Swapping side chains on a minibinder for a DUF2188 protein

The surface this binder covers is a patch of beta strands and neighbouring loops on a DUF2188 domain-containing protein from Sphingomonas. A tyrosine, a tryptophan and an isoleucine offer places to pack, with arginines and lysines around them.

The target: MADYKLYCLDRNGRIARRHDIVAEDDAAAVAIGRKIDPAVSCELWSGSRKVALLPAGGEPVLVNPPQPKSA

The starting design, a helical minibinder of 81 residues: SNDAEELFNKHIDFLADQGIAPEEAKELKKLFRKAMKSKKARRELKRFLRKLLKSVKNSKNYEEMKIDIETALDLVDALNQ

Co-folded model of the target and the binder:
């Protein structure tokens, strides 16, 4: 399980709401995030990594895969 | 990391539009770059942001400024791993 932040945007591109998501991986976090506020555009983050864009009424766009673990 | 800095700076710019002094906005952005490399700078930046949150409590734009400052704090906390 990993911690994510969902930042949901107003019409000016400002973060109007912040949500905490706990999910197994990026795909699960995206699925949860789409349900929280589907009428607005949101950004999904894992720590300092922008994971996905969730456009209002559109398909999610995965942007940054997780970094590989150190050897 | 570059994405995190971009989001941080975007919200500092929103704060500046809401009345935070330009000198403070510049210092916050500079501290974030230092915080990416320094635990001491991370602590200083968190202290600054928490103090700023208290100072804007009576602002007419408090709800919006609170979100900006809390998002900035999220991003600094993410630097700690």
């Amino acid at each position: 399980m990993a911690d994510y932040k969902l930042y949901c945007l107003d019409r000016n591109g400002r973060i109007a709401r912040r949500h905490d998501i706990v999910a197994e991986d990026d795909a699960a976090a995206v699925a949860i995030g789409r349900k929280i506020d589907p009428a607005v555009s949101c950004e999904l983050w894992s720590g300092s990594r922008k994971v996905a864009l969730l456009p209002a009424g559109g398909e999610p766009v995965l942007v940054n895969p997780p970094q590989p673990k150190s050897a | 990391s570059n994405d995190a800095e971009e989001l941080f700076n975007k919200h500092i710019d929103f704060l500046a539009d809401q009345g935070i002094a330009p000198e403070e906005a510049k210092e916050l952005k500079k501290l974030f770059r230092k915080a990416m490399k320094s635990k001491k700078a991370r602590r200083e930046l968190k202290r600054f942001l928490r103090k700023l949150l208290k100072s804007v409590k009576n602002s007419k734009n408090y709800e919006e400024m609170k979100i900006d400052i809390e998002t900035a704090l999220d991003l600094v906390d993410a630097l700690n791993q």

Two binder helices form the interface. On helix 1, L7 rests against the target's Y7 and W45, while on helix 4, D74 hydrogen bonds to that tyrosine and pairs with the target's R18. Nothing here has been assayed, so every structure and every effect on binding is a model's prediction. Each step makes one swap in the running best.

Does F14V strengthen or weaken the complex? Prediction: it weakens it. F14, on helix 1, lies against the target's R14, and valine may be too short to replace the ring there. The variant cannot be placed reliably on the target, so that remains a guess.

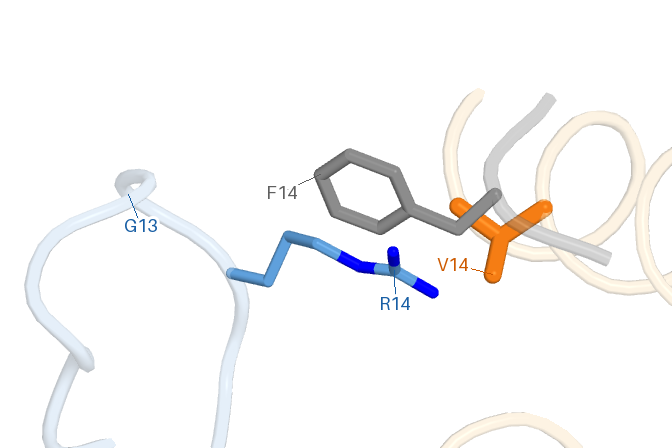
F14V beside target G13 and R14, with the old side chain gray, the new one orange and target residues blue. Here and below, any dashes link polar atoms that lie close in one sampled model; some don't hold up in repeat predictions, and the text doesn't count them.

Is E64D something I'd regret ordering, binding-wise? Prediction: not really; binding is about the same. E64, on helix 4, only grazes the target's R14, so there seems little to lose. The shorter aspartate has no lasting contact, and binder D3 stops packing against target K50. The starting design stays.

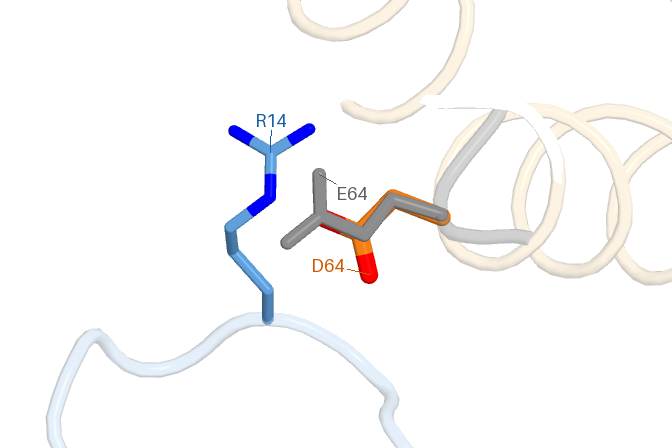
E64D beside target R14.

Does T71D gain or lose affinity compared with the running best? Prediction: it gains a great deal. T71, on helix 4, touches the target's Y7 and I15. Aspartate sits against target K5 and Y7, forming a salt bridge with the lysine and a hydrogen bond with the tyrosine. An acid plausibly suits this basic patch.

The binder also shifts, so the gain may be spread across the interface. Its E6 pairs with target K50 but nears the like-charged E43, and its K10 moves from target G13 to I15. Binder D3 and A4 let go of target N64 and S48, respectively. T71D is carried forward.

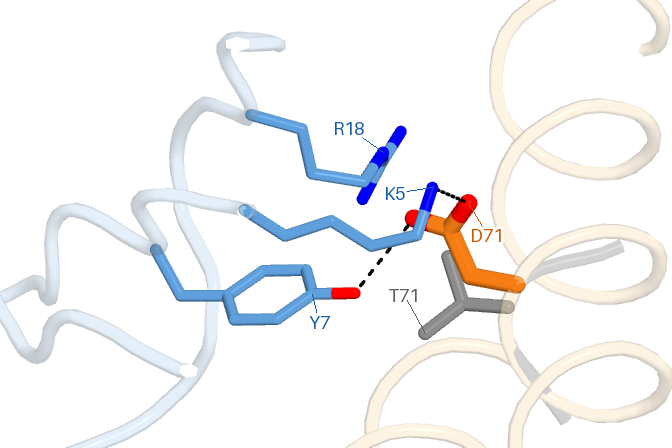
T71D with target K5, Y7 and R18, the old binder overlaid on the new pose.

Does I67G make the complex stronger or weaker? Prediction: neither. I67, on helix 4, leans on the target's R18, which glycine hardly reaches. The arginine trades its salt bridge with binder D68 for one with D71, and the isoleucine's bulk appears dispensable.

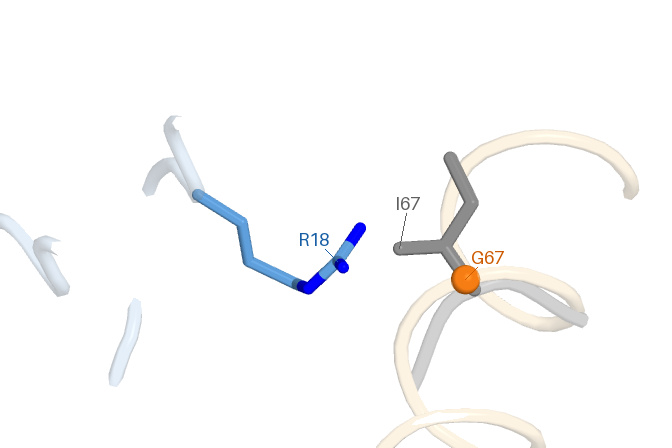
I67G beside target R18.

Would I regret ordering D71F? Prediction: probably; binding gets much worse. Phenylalanine can form neither the aspartate's salt bridge to target K5 nor its hydrogen bond to Y7, and it needs more room. That is a likely explanation, though the variant has no trustworthy pose to check it against.

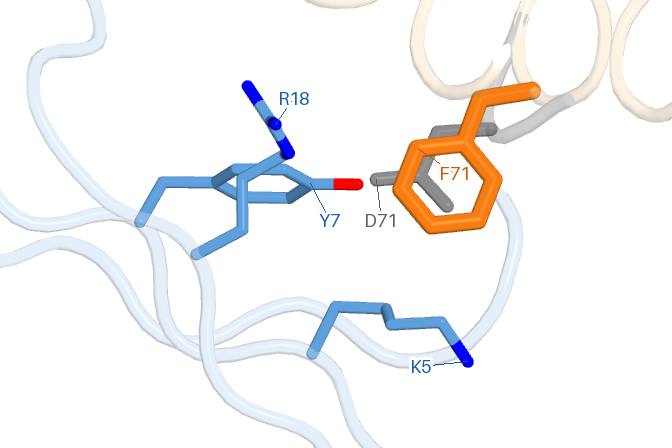
D71F with target K5, Y7 and R18.

Does the L31M variant gain or lose affinity? Prediction: it loses a lot. Position 31 is on helix 2, where neither side chain keeps in touch with the target. The one contact change, a new salt bridge from binder D71 to target R18, doesn't explain the loss. Methionine might disturb the binder's own packing.

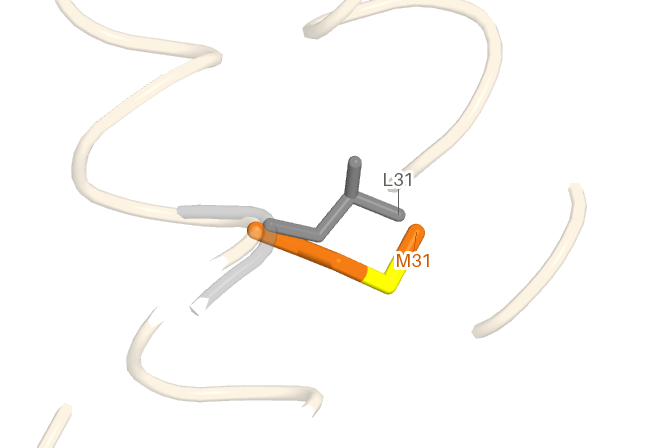
L31M, with no target residue near enough to draw.

Does K10S strengthen or weaken the complex? Prediction: it weakens it greatly. K10, on helix 1, lays its chain against the target's I15 and pairs its charge with E43. Serine still touches I15 but gives up the salt bridge, the likely cost. Binder D13 also comes away from target R14.

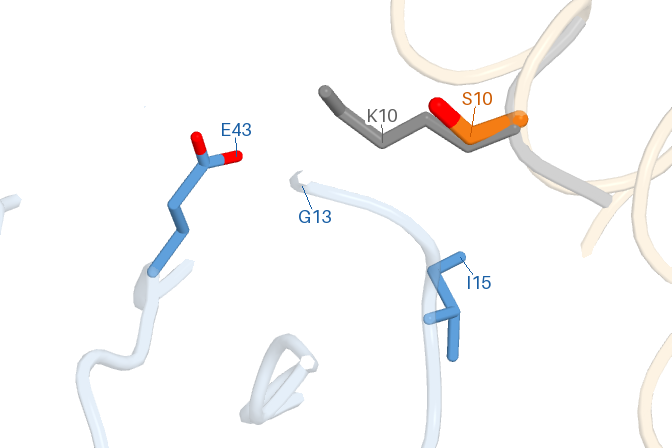
K10S with target G13, I15 and E43.

Is D68R an order I'd regret? Prediction: probably; binding is far worse. D68, on helix 4, sits against the target's R18 and forms a salt bridge with it. Arginine turns instead to target I15, packing there and hydrogen bonding to its backbone. Binder D71 switches from target K5 to R18, and binder D3 regains its bond to target N64. A long, positive side chain seems a poor neighbour for the target's arginine.

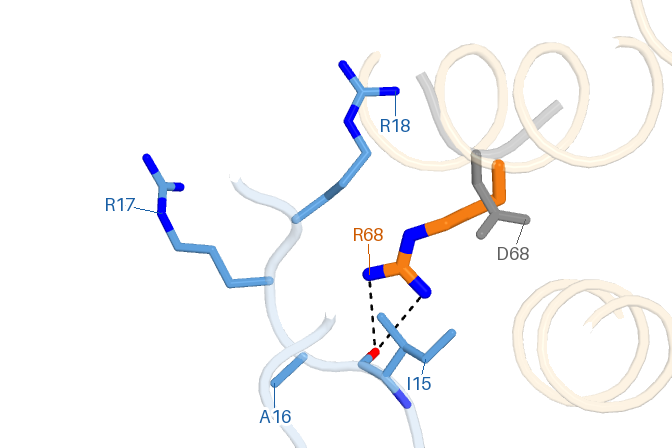
D68R with target I15, A16, R17 and R18.

Does I67Q gain or lose affinity against the running best? Prediction: neither; affinity is roughly conserved. Glutamine rests on the target's R18 as isoleucine does, and binder D71 adds a salt bridge to that arginine. Together with the glycine result, this suggests position 67 needn't be hydrophobic.

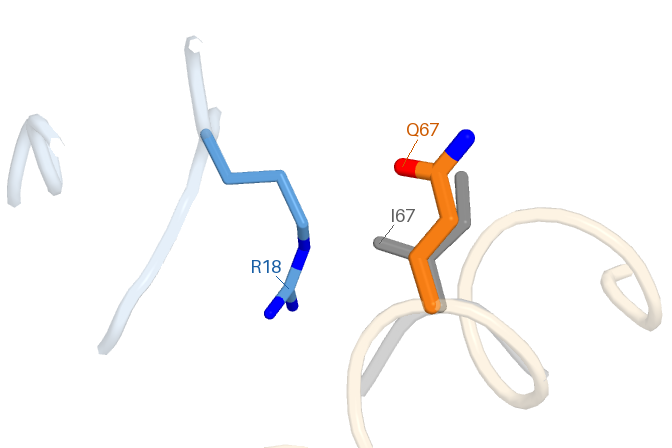
I67Q beside target R18.

With T71D in place, does E64D strengthen or weaken the complex? Prediction: it weakens it. In the shifted pose, E64 has both a salt bridge and a backbone hydrogen bond with the target's R18. Aspartate, one carbon shorter, keeps only the bridge. A swap that is harmless in the starting design now costs something, presumably because the residue has acquired a job.

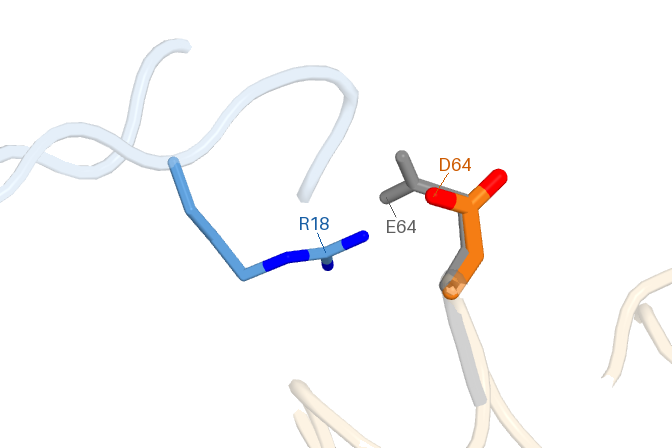
E64D beside target R18.

Would I be sorry to have ordered A78N? Prediction: probably; binding drops sharply. A78, on helix 4, nestles against the target's loop residues G47 and S48. Asparagine holds no lasting contact, perhaps because it is too large and polar for a spot that fits a methyl group. Binder D74 also loses its bridge to target K5, although binder E6 and D71 gain contacts with target W45 and R18, respectively.

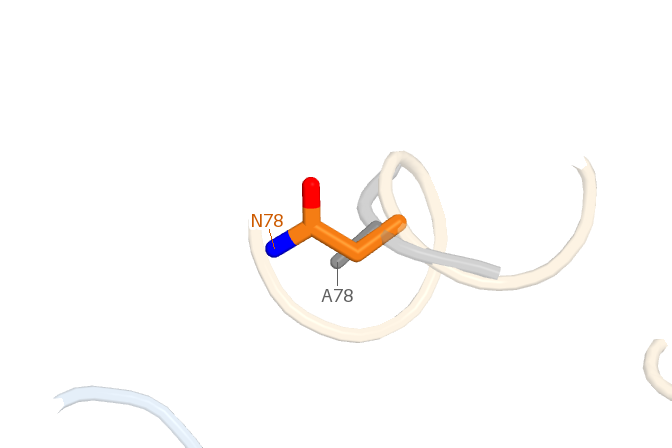
A78N, the old binder overlaid on the new pose, with no target residue near enough to draw.

Does affinity rise or fall with L75A? Prediction: it falls a long way. L75, on helix 4, presses against the target's S48, which alanine only brushes. Binder D71 and D74 both lose their salt bridges to target K5, and binder D17 approaches the like-charged target D10. The leucine may hold the helix where its acids can reach their partner.

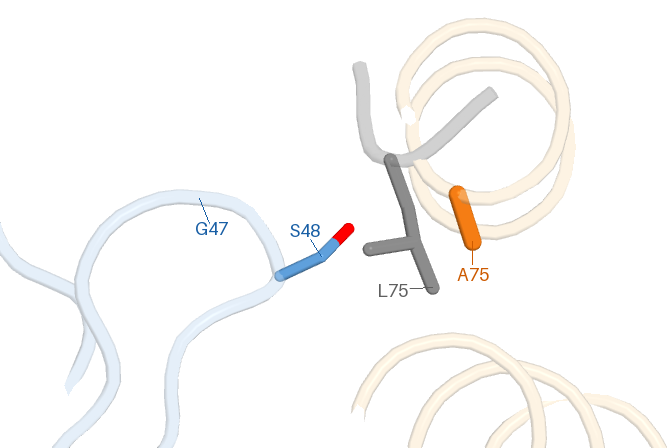
L75A with target G47 and S48.

Does K10Y tighten or loosen the complex? Prediction: it loosens it. Tyrosine keeps the lysine's contact with target I15 and reaches E43, touching it and offering a hydrogen bond in place of the salt bridge. The loss is milder than with serine, which suggests that reach and positive charge both count.

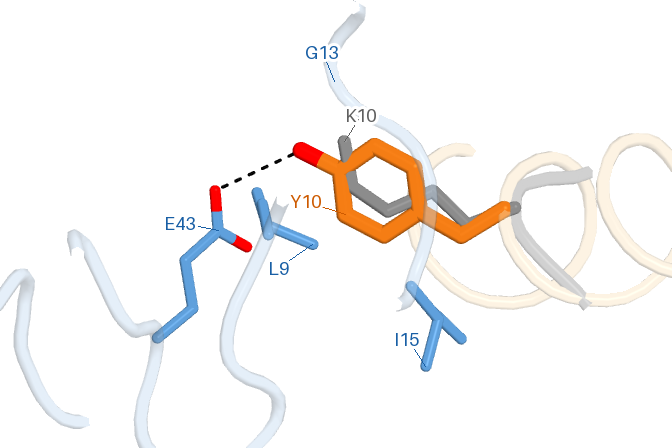
K10Y with target L9, G13, I15 and E43.

Is D68H something I'd regret ordering? Prediction: probably; binding gets worse. Like arginine, histidine abandons the aspartate's pairing with target R18 and settles on I15. Binder D71 again trades target K5 for R18, binder D3 bonds to target N64, and binder A78 slips off target G47. Both larger side chains at 68 thus appear to fit poorly beside R18.

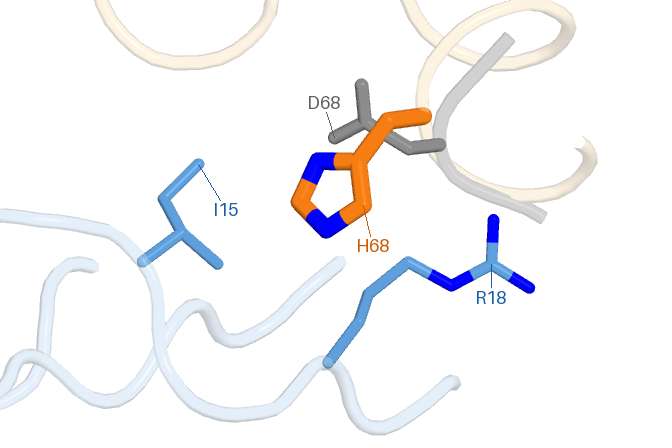
D68H with target I15 and R18.

Does D68S gain or lose affinity compared with the running best? Prediction: it gains affinity. Serine stays with the target's R18, using a hydrogen bond where aspartate uses a salt bridge. On helix 1, E6 now packs against target W45 and F14 against I15, though binder D17 nears the like-charged target D10.

Binder D71 loses its contacts with target K5 and its hydrogen bond to Y7. The K5 bridge goes in all three swaps at 68, so it can't account for their different outcomes. A better inference is that this position suits a small polar residue able to engage R18. D68S is carried forward.

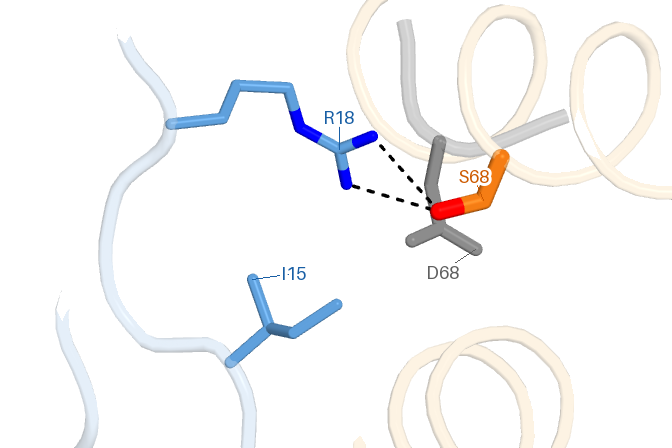
D68S with target I15 and R18.

Does D13P strengthen or weaken the complex? Prediction: it weakens it severely. Both aspartate and proline touch the target's R14, but position 13 is in helix 1, and proline lacks the backbone NH that helical hydrogen bonding needs. Distortion of the helix is a plausible cause. Binder S68 also loses its bond to target R18, while D71 recovers its bond to target Y7.

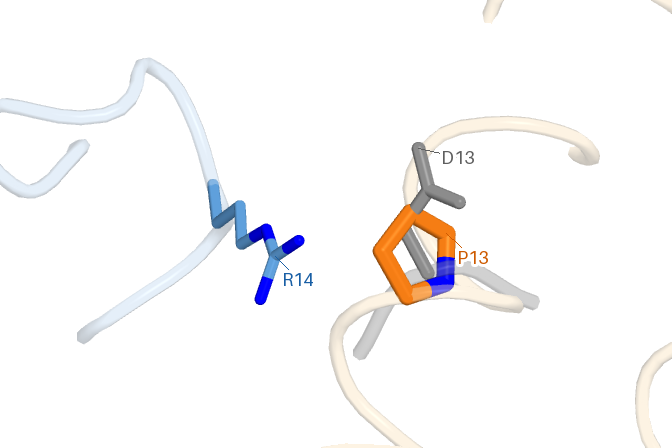
D13P beside target R14.

Would I regret ordering I67G on top of T71D+D68S? Prediction: not really; binding is essentially unchanged. Glycine again gives up most of the isoleucine's contact with target R18, and binder E64 and S68 lose their bonds to it too. Other contacts may compensate: binder D71 reconnects with target K5 and Y7, and binder D13 gains a backbone hydrogen bond with target R14. The swap isn't kept.

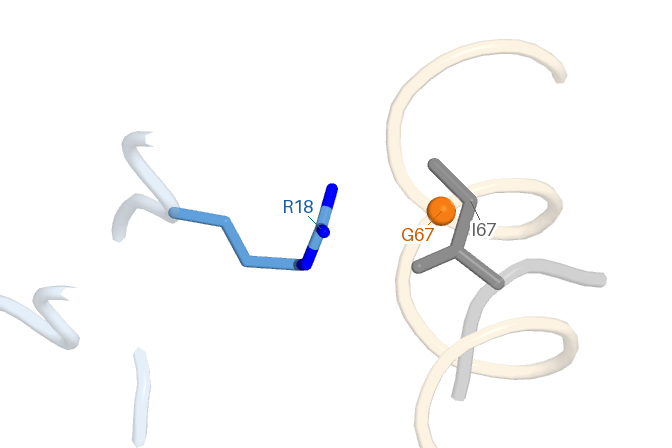
I67G beside target R18.

Does the K57E variant gain or lose affinity? Prediction: neither; affinity stays about level. Position 57 is on helix 3, and neither lysine nor glutamate makes a lasting contact with the target, which is probably why reversing the charge matters so little. The running best stands.

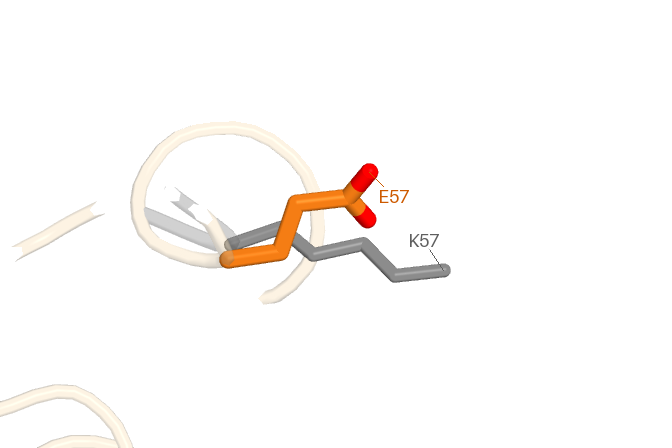
K57E, with no target residue near enough to draw.

The best design overall is T71D+D68S. It is predicted to bind far better than the start, and its interface is modelled with confidence.

Its sequence: SNDAEELFNKHIDFLADQGIAPEEAKELKKLFRKAMKSKKARRELKRFLRKLLKSVKNSKNYEEMKISIEDALDLVDALNQ

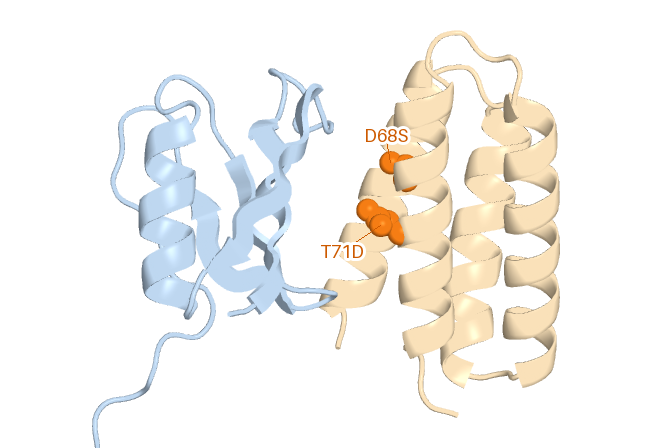
The whole final complex, target pale blue and binder pale orange, with the side chains changed by T71D+D68S as orange spheres.

So what does this target want? On binder helix 1, the predictions favor a long, positive side chain at 10, to lie along target I15 and pair with E43. They prefer phenylalanine to valine at 14, at least in the starting design. Binder L7 covers target Y7 and W45 in both the first and final models, though no swap tests it.

On helix 4, they favor aspartate at 71, which brings the largest predicted gain. Its bonds to target K5 and Y7 don't persist in the final model, so part of its value may lie in how it seats the binder. Near target R18, the preference is for glutamate at 64 and a small, polar serine at 68. Toward the target's G47 and S48, it is for a full-sized leucine at 75 and a compact alanine at 78. Binder positions 57 and 67 tolerate the swaps tried.

The predictions argue against bulky or positive residues at binder position 68, phenylalanine at 71, an uncharged residue at 10, a shorter side chain at 64 or 75, asparagine at 78 and proline at 13. They also favor keeping the binder's L31, where even a mild swap away from the interface carries a large computed cost.